User: The site is a chemical puzzle: a greasy surface rich in methionine, whose side chains are long and flexible, with lysines around it and a glutamate among them. A binder has to fill the greasy part and also answer the charge. The target is a Rap1a immunity protein domain-containing protein from Sphingomonadaceae, and the binder is a nanobody. Residues are numbered sequentially along each chain.

Target sequence: MKVRYIVTIAVFCSASAASASMNAQLFYAKAVALEKKGMGAMLSKDLKPVMNEMKASGAAVKAENEAAKKLGSPLYCPPAKSGSMNSKQLLALFGAIPESRRKTINVQTAWKEILVKKFPC

Starting nanobody: EVQLAESGGGLVEPGGSLRLSCAASGRDISGANLGWGRQAPGKQRELVATIDPYGDTAYVDSVKGRFTISRDNAKNTVYLQMNSLKPEDTAVYYCNATYFDDDFVLTESWGQGTQVTVSS

Predicted structure:
Amino acid sequence: MKVRYIVTIAVFCSASAASASMNAQLFYAKAVALEKKGMGAMLSKDLKPVMNEMKASGAAVKAENEAAKKLGSPLYCPPAKSGSMNSKQLLALFGAIPESRRKTINVQTAWKEILVKKFPC
Amino acid sequence: EVQLAESGGGLVEPGGSLRLSCAASGRDISGANLGWGRQAPGKQRELVATIDPYGDTAYVDSVKGRFTISRDNAKNTVYLQMNSLKPEDTAVYYCNATYFDDDFVLTESWGQGTQVTVSS
């Protein structure tokens, strides 16, 4: 009898999907600095980490709201089609969170609070 | 969500010009930040030009004054006019679109790339 083992795909292959969310104040400071650099932002080592954090936090918050919607209690209720959002608008939303609060929460929590406030049900 | 298809690459002599096009499908890109990146052999991909929904542009120093990014929202297309081409511009050029989707998730899409070769 030939023994075959099936190697389960290692959890660490998806480690990027499970990475911890960045501190919201650290994220905000890096994003503000990138916005001020204009052309220099394309050369900044902070560009990829900041974009990756916003992608990951956005996806996580979406997943939370989808789960809440399945239970009949969505956390926020955005319009059927979103308008455009530029970096200036994004930074204004994070900036509206008091600095003391940004220091104590991560980007995922900050983004959730932003969307709950912006799109109440 | 958005699909990006680049065209217009090729072989050109130093000092020559090329115009790259990137046709988008599956989504209206009028609200997106658009850009062009490039990847030379043995190097990391780098963004070289960007244009936001309001038409504001940014360029890396190595291409400023020689490259011009533009967008035609009616055709769902972004362009890169490349003038005064140099051997160091030799790379695969990729179109980029960055936007918030309908669920407010930041989304980034890259095209398949088009080869630009500058050689005498």

What does the starting interface look like?

Expert: Nothing here has been measured; the structures are computed, and each verdict on binding is a prediction drawn from a modelled interface. In the starting model, the nanobody's third loop (CDR3) does most of the work. Its Phe100 and Phe104 sit among greasy target residues, Val105 lies over target Gly58 and Ala59, and Leu106 meets target Met51 and Met54. Binder Asp103 and Glu108 form salt bridges with target Lys62 and Lys55. The second loop (CDR2) adds Thr50 and Ala58, against target Met42 and Met39.

User: Take that as the baseline. Phe100, in CDR3, touches target Met54, Met85 and Leu90. If F100W were made, would you call the mutant a stronger or weaker binder?

Expert: Neither; it is predicted to be comparable, so the baseline stays. Trp100 keeps those contacts, adds target Trp111, and its side chain hydrogen-bonds to the backbone of Met85. Meanwhile Phe104 loses target Leu115, which may offset the gain.

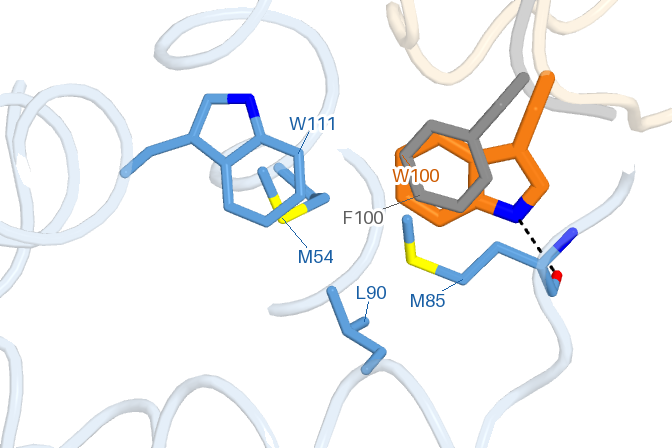
F100W, with the old side chain in gray, the new one in orange and target Met54, Met85, Leu90 and Trp111 in blue. These views use one predicted model apiece and draw its polar contacts as dashes; the text counts only contacts that most of the models share.

User: Gly31, in the first loop (CDR1), has no steady target contact. Is G31W harmful or helpful?

Expert: Neither, apparently; predicted binding is about the same and the baseline is unchanged. Trp31 now rests against target Ser84. A large aromatic ring on a small polar residue probably gains little.

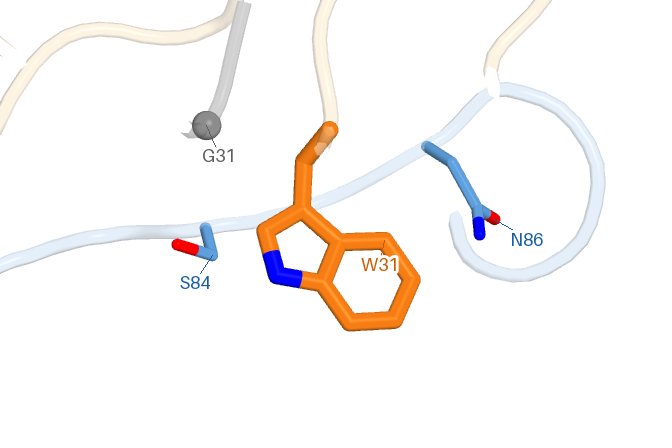
G31W, shown near target Ser84 and Asn86.

User: Next is a four-part mutant: G31D, A32Y, F104G and V105I. Gly31 and Ala32 have no steady contact, Phe104 touches target Pro78, Ser82, Met85, Leu115 and Phe119, and Val105 touches Gly58, Ala59 and Lys62. Can I order it without worrying about losing binding?

Expert: No, binding likely drops, and the baseline stands. The modelled pose shifts. Asp31 and Tyr32 only graze the target, Gly104 does little more near Met54 and Trp111, and Ile105 keeps only Gly58. Glycine has no side chain to fill a greasy pocket, which may contribute, but four changes came together.

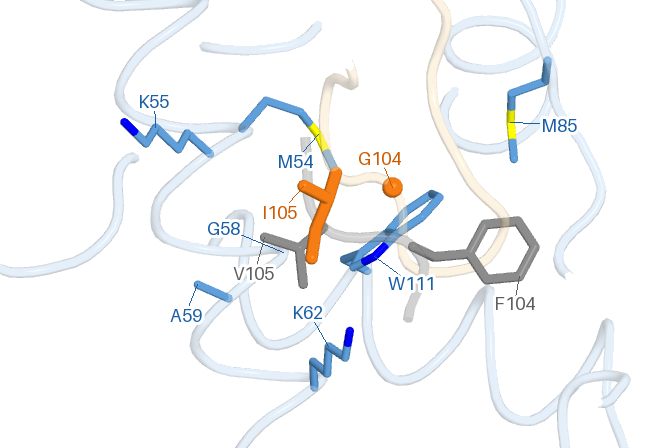
F104G and V105I, shown with target residues including Met54, Gly58, Ala59, Lys62 and Trp111.

User: Now T98P, F104L, V105F and E108F together, all in CDR3. Thr98 grazes target Met51, Glu108 holds its salt bridge with Lys55, and Phe104 and Val105 are as before. Is this mutant an upgrade over the baseline?

Expert: No, it's a large predicted downgrade, and the baseline is kept. The model finds no dependable placement, so there are no new contacts to read. Replacing Glu108 with phenylalanine removes the negative charge facing Lys55, a plausible part of the loss, though the substitutions can't be separated.

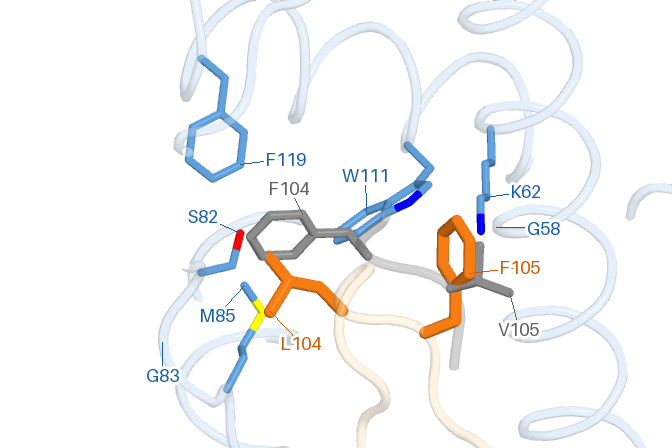
F104L and V105F, shown with target residues including Gly58, Lys62, Met85, Trp111 and Phe119.

User: Can you tell me whether A58P, D102L, D103F and F104V together improve or worsen binding? Ala58 touches target Met39, Asp102 skims Ala80, Lys81 and Ser82, Asp103 pairs with Lys62 despite lying close to Glu66, and Phe104 fills its greasy pocket.

Expert: They worsen it, by a wide predicted margin; the baseline remains. Again the docking is unreliable. Two acids are lost from a lysine-rich area, which may matter, but the blame can't be divided among the four.

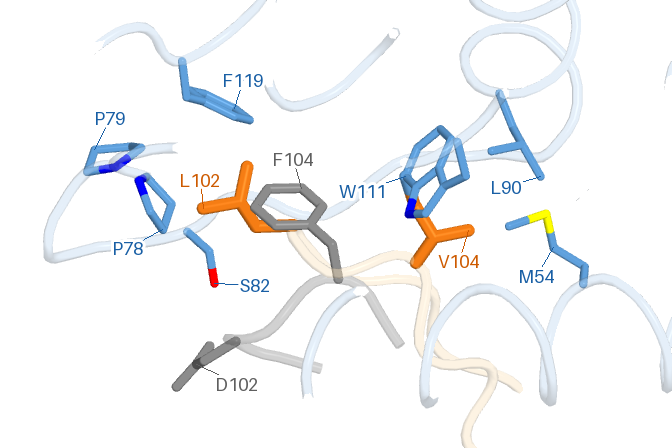
F104V and D102L, shown with target residues including Pro78, Ser82, Leu90, Trp111 and Phe119.

User: F104G by itself would be cleaner. It removes the ring that meets target Pro78, Ser82, Met85, Leu115 and Phe119. Stronger or weaker?

Expert: Much weaker, by prediction, so the baseline holds. The model can no longer place the nanobody with confidence. With only one substitution, the loss belongs to position 104: the site seems to need a side chain there, and glycine offers none.

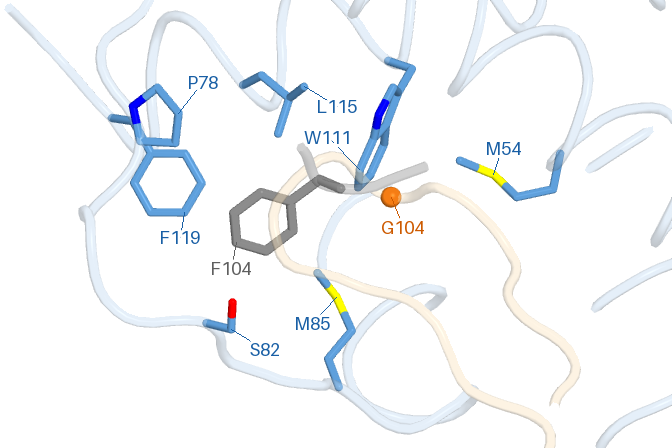
F104G, shown with target Met54, Pro78, Ser82, Met85, Trp111, Leu115 and Phe119.

User: What about F104G with Y54L, T98I and V105I? Tyr54, in CDR2, grazes target Asn86 and Thr98 grazes Met51; Phe104 and Val105 have the contacts already described. Harmful or helpful?

Expert: Harmful, apparently, and severely so in the prediction; the baseline is unchanged. No credible pose emerges. F104G alone is enough to account for a loss of this kind, so the other three can't be judged from this mutant.

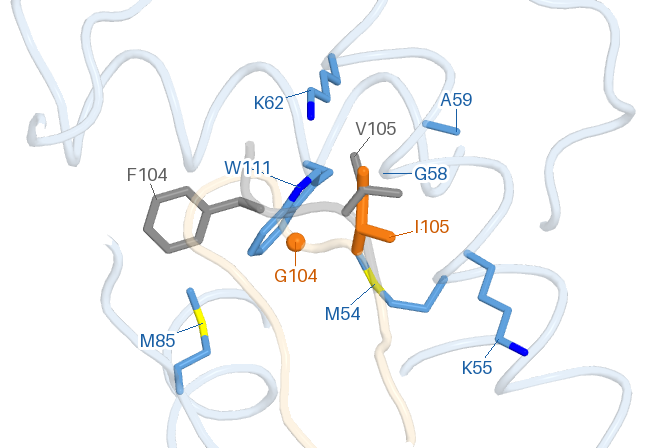
F104G and V105I in the second mutant to pair them, with target residues including Met54, Gly58, Ala59 and Trp111.

User: Can I order D102N, D103L, L106I and E108D together without worrying? Asp102 grazes Ala80, Lys81 and Ser82, Asp103 and Glu108 pair with Lys62 and Lys55, and Leu106 touches target Met51, Met54 and Lys55.

Expert: No, binding is predicted to fall sharply, and the baseline stays. The interface can't be modelled reliably. D103L removes the charge that paired with Lys62, and E108D keeps its charge on a shorter side chain. Either could hurt, but nothing here isolates them.

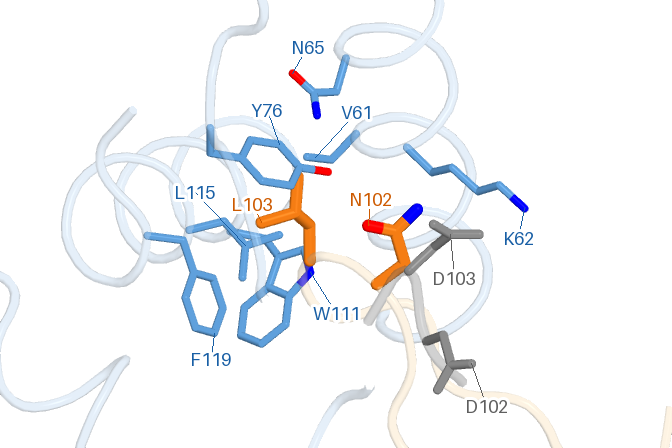
D103L and D102N laid onto the baseline's pose, near target residues including Lys62, Asn65, Tyr76 and Trp111.

User: V105L is a small step in size. Val105 touches target Gly58, Ala59 and Lys62. Is it an upgrade?

Expert: No, it's a predicted downgrade, and the baseline is retained. Leu105 still meets Gly58 and Ala59 but loses Lys62, and the pose shifts. The longer side chain may be too bulky for this part of the surface.

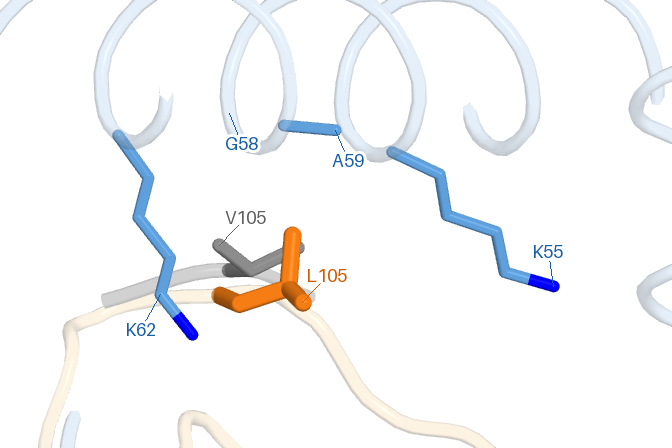
V105L, shown with target Lys55, Gly58, Ala59 and Lys62.

User: Then a CDR3 set: T98V, F100W, F104Y and V105A. Thr98 grazes Met51, Phe100 touches Met54, Met85 and Leu90, and Phe104 and Val105 are unchanged. Does it improve or worsen binding?

Expert: It improves it, by prediction, and this mutant becomes the new baseline. Val98 sits firmly on Met51, and Trp100 reaches Trp111 and bonds to Met85's backbone. Tyr104 keeps all of Phe104's contacts, while its side chain hydrogen-bonds to the backbone of Gly83 and its own backbone to Trp111. Ala105 keeps only Gly58. Binder Asp101 also gains a salt bridge with Lys62. Added polar contacts without lost greasy ones may explain the gain; F100W alone was neutral, and the rest were not tested singly.

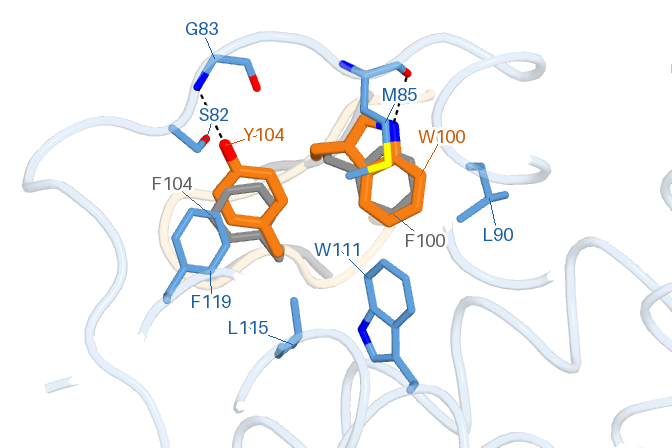
F104Y and F100W, shown with target residues including Gly83, Met85, Leu90, Trp111 and Phe119.

User: From the new baseline, take R27N, D56W, A58S and Y104F. Arg27 grazes target Ser82, Asp56 grazes Met39, Ala58 rests on Met39, and Tyr104 has the contacts you just gave. Stronger or weaker?

Expert: Far weaker, as predicted, so the baseline is not replaced. Asn27 and Trp56 have no steady contact, while Ser58 keeps Met39. Phe104 loses Pro78, Leu115 and the side-chain hydrogen bond. Losing the tyrosine's hydroxyl may contribute, but the four substitutions are entangled.

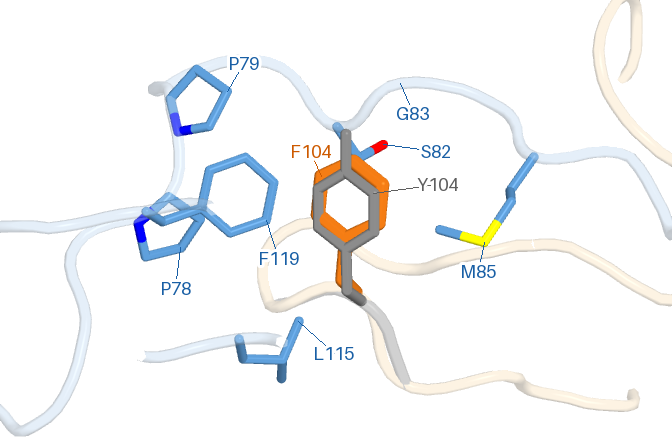
Y104F, shown with target residues including Pro78, Ser82, Gly83, Met85 and Phe119.

User: Y104N alone, then. Tyr104 touches Pro78, Ser82, Met85, Leu115 and Phe119, with hydrogen bonds to Gly83 and Trp111. Harmful or helpful?

Expert: Harmful, apparently, with a large predicted loss; the baseline stays. Asn104 hydrogen-bonds to Ser82 and still meets Leu115 and Phe119, but Pro78, Met85 and the bonds to Gly83 and Trp111 are gone. A small polar side chain probably can't replace a large aromatic one here.

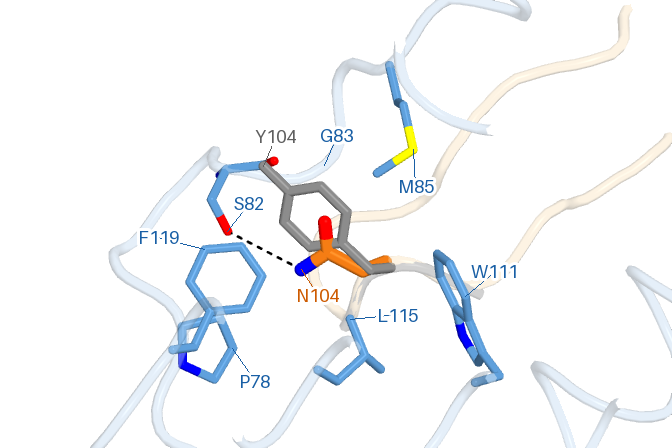
Y104N, shown with target residues including Pro78, Ser82, Gly83, Trp111 and Phe119.

User: Would a greasy replacement at that same tyrosine be safer? Can I order Y104L without worrying?

Expert: No, binding is expected to drop, though less severely than with Y104N, and the baseline holds. Leu104 keeps Ser82, Leu115, Phe119 and the backbone bond to Trp111, but loses Pro78, Met85 and the bond to Gly83, and the pose shifts. Greasiness without an aromatic ring seems to be only a partial substitute.

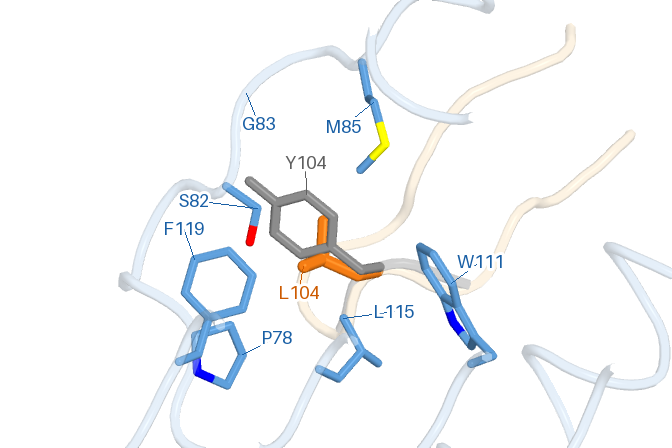
Y104L, shown with target residues including Pro78, Gly83, Met85, Trp111 and Leu115.

User: D52N is in CDR2, where Asp52 has no steady target contact. Is it an upgrade?

Expert: Yes, it's a predicted upgrade, and D52N joins the baseline. Asn52 merely grazes Met39, while Trp100 and Tyr104 both now touch Gly83. Removing a charge near a greasy methionine may help, but these modest contact changes don't fully explain the result.

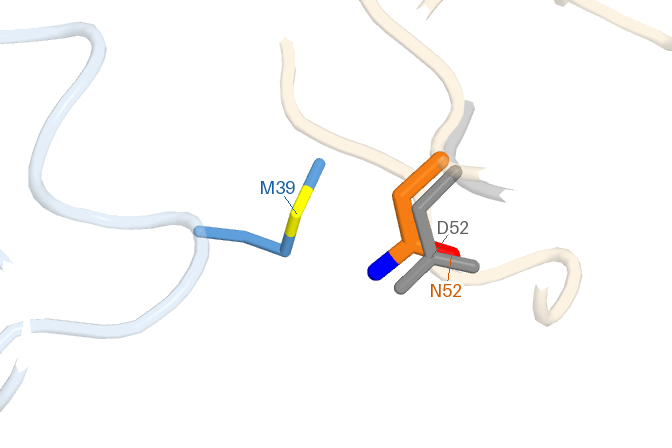
D52N, shown with target Met39.

User: Now W100D. Trp100 touches target Met54, Gly83, Met85, Leu90 and Trp111, and its side chain bonds to Met85's backbone. Does the substitution improve or worsen binding?

Expert: It worsens it greatly, by prediction; the baseline is unchanged. No dependable pose remains. A short, charged side chain is likely a poor match for such a greasy pocket.

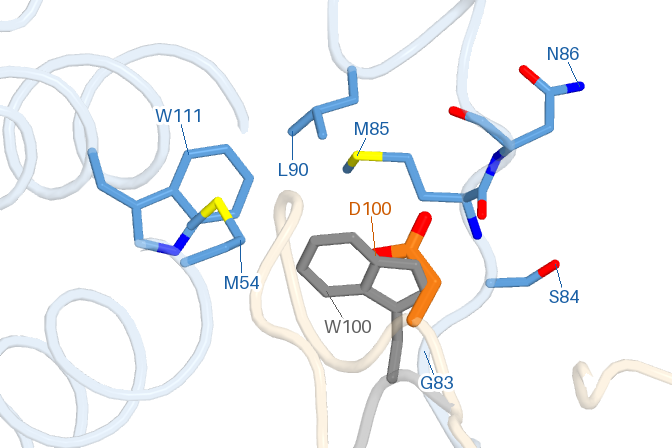
W100D laid onto the baseline's pose, near target residues including Met54, Met85, Leu90 and Trp111.

User: Try R27V, N52S, Y54R and D103Y. Arg27 grazes Gly83, Asn52 grazes Met39, and Tyr54 grazes Asn86. Asp103 pairs with Lys62 and Lys69, close to Glu66, and its backbone bonds to Tyr76. Stronger or weaker?

Expert: Weaker, according to the prediction, and the baseline stays. Val27, Ser52 and Arg54 have no steady contact. Tyr103 touches Lys62 and Pro78, hydrogen-bonds to Lys69 and keeps the backbone bond to Tyr76, but both salt bridges are gone. That lost charge pairing may matter, though it can't be separated from the other changes.

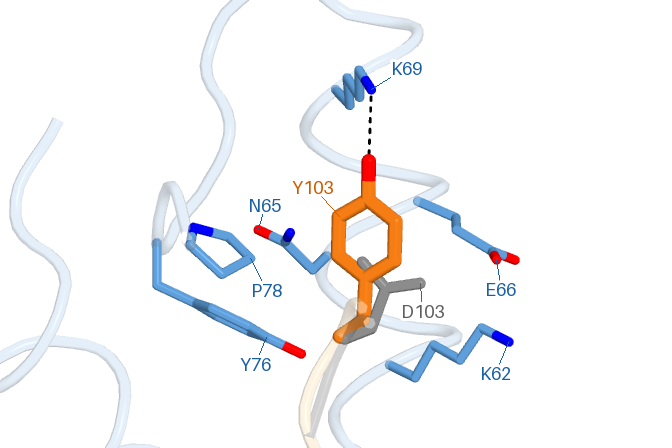
D103Y, shown with target Lys62, Asn65, Glu66, Lys69, Tyr76 and Pro78.

User: And T50I, T57V, Y104P and E108T? Thr50 touches Met42, Thr57 grazes Met39, Tyr104 sits among Pro78, Gly83, Met85, Leu115 and Phe119, and Glu108 pairs with Lys55. Harmful or helpful?

Expert: Harmful, apparently; the predicted loss is large and the baseline is kept. The model can't settle on a pose. Losing the aromatic ring at 104 and the charge at 108 could both contribute, but the mutant doesn't separate them.

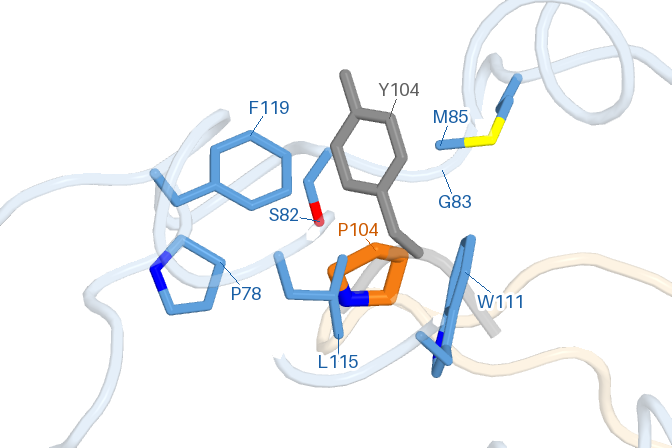
Y104P, shown with target residues including Pro78, Met85, Trp111, Leu115 and Phe119.

User: Which design is best overall?

Expert: The one carrying T98V, F100W, F104Y, V105A and D52N. It is predicted to bind far better than the start, with a confidently modelled interface.

Final nanobody: EVQLAESGGGLVEPGGSLRLSCAASGRDISGANLGWGRQAPGKQRELVATINPYGDTAYVDSVKGRFTISRDNAKNTVYLQMNSLKPEDTAVYYCNAVYWDDDYALTESWGQGTQVTVSS

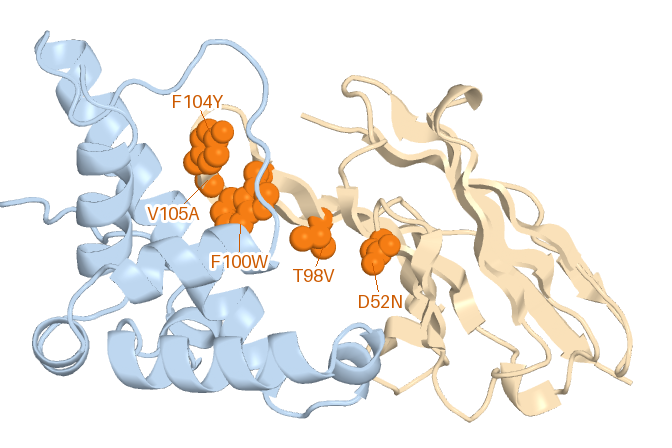
The whole final complex, with the target in pale blue, the binder in pale orange and the side chains that differ from the start as orange spheres.

User: So what does this target want from a binder?

Expert: The predictions favor a CDR3 that fills the greasy site with aromatic rings and meets the lysines with acids.

Position 104 is the clearest case. It favors a large aromatic side chain: glycine, asparagine and leucine each lose binding when tested alone. Tyrosine arrived with the first gain, but its advantage over phenylalanine is not isolated, and its side-chain bond to Gly83 is absent from the final contacts. Position 100 also favors an aromatic; tryptophan and phenylalanine were comparable in the starting design, while aspartate is strongly disfavored.

At 105, small looks safer. Leucine alone hurts, and alanine belongs to the improved set. Valine at 98 came with that set too, resting on Met51, so its own share is unknown.

Keep the acids at 103 and 108, facing Lys62 and Lys69, and Lys55. Every mutant that changed them lost predicted binding, but always alongside other substitutions, so this is sensible caution rather than proof. Leu106, against Met51 and Met54, deserves the same caution.

In CDR2, asparagine at 52 is favored over aspartate, for reasons the contacts only partly show. Thr50 and Ala58 supply modest contacts with Met42 and Met39. Above all, avoid emptying position 104 or putting a charge at 100.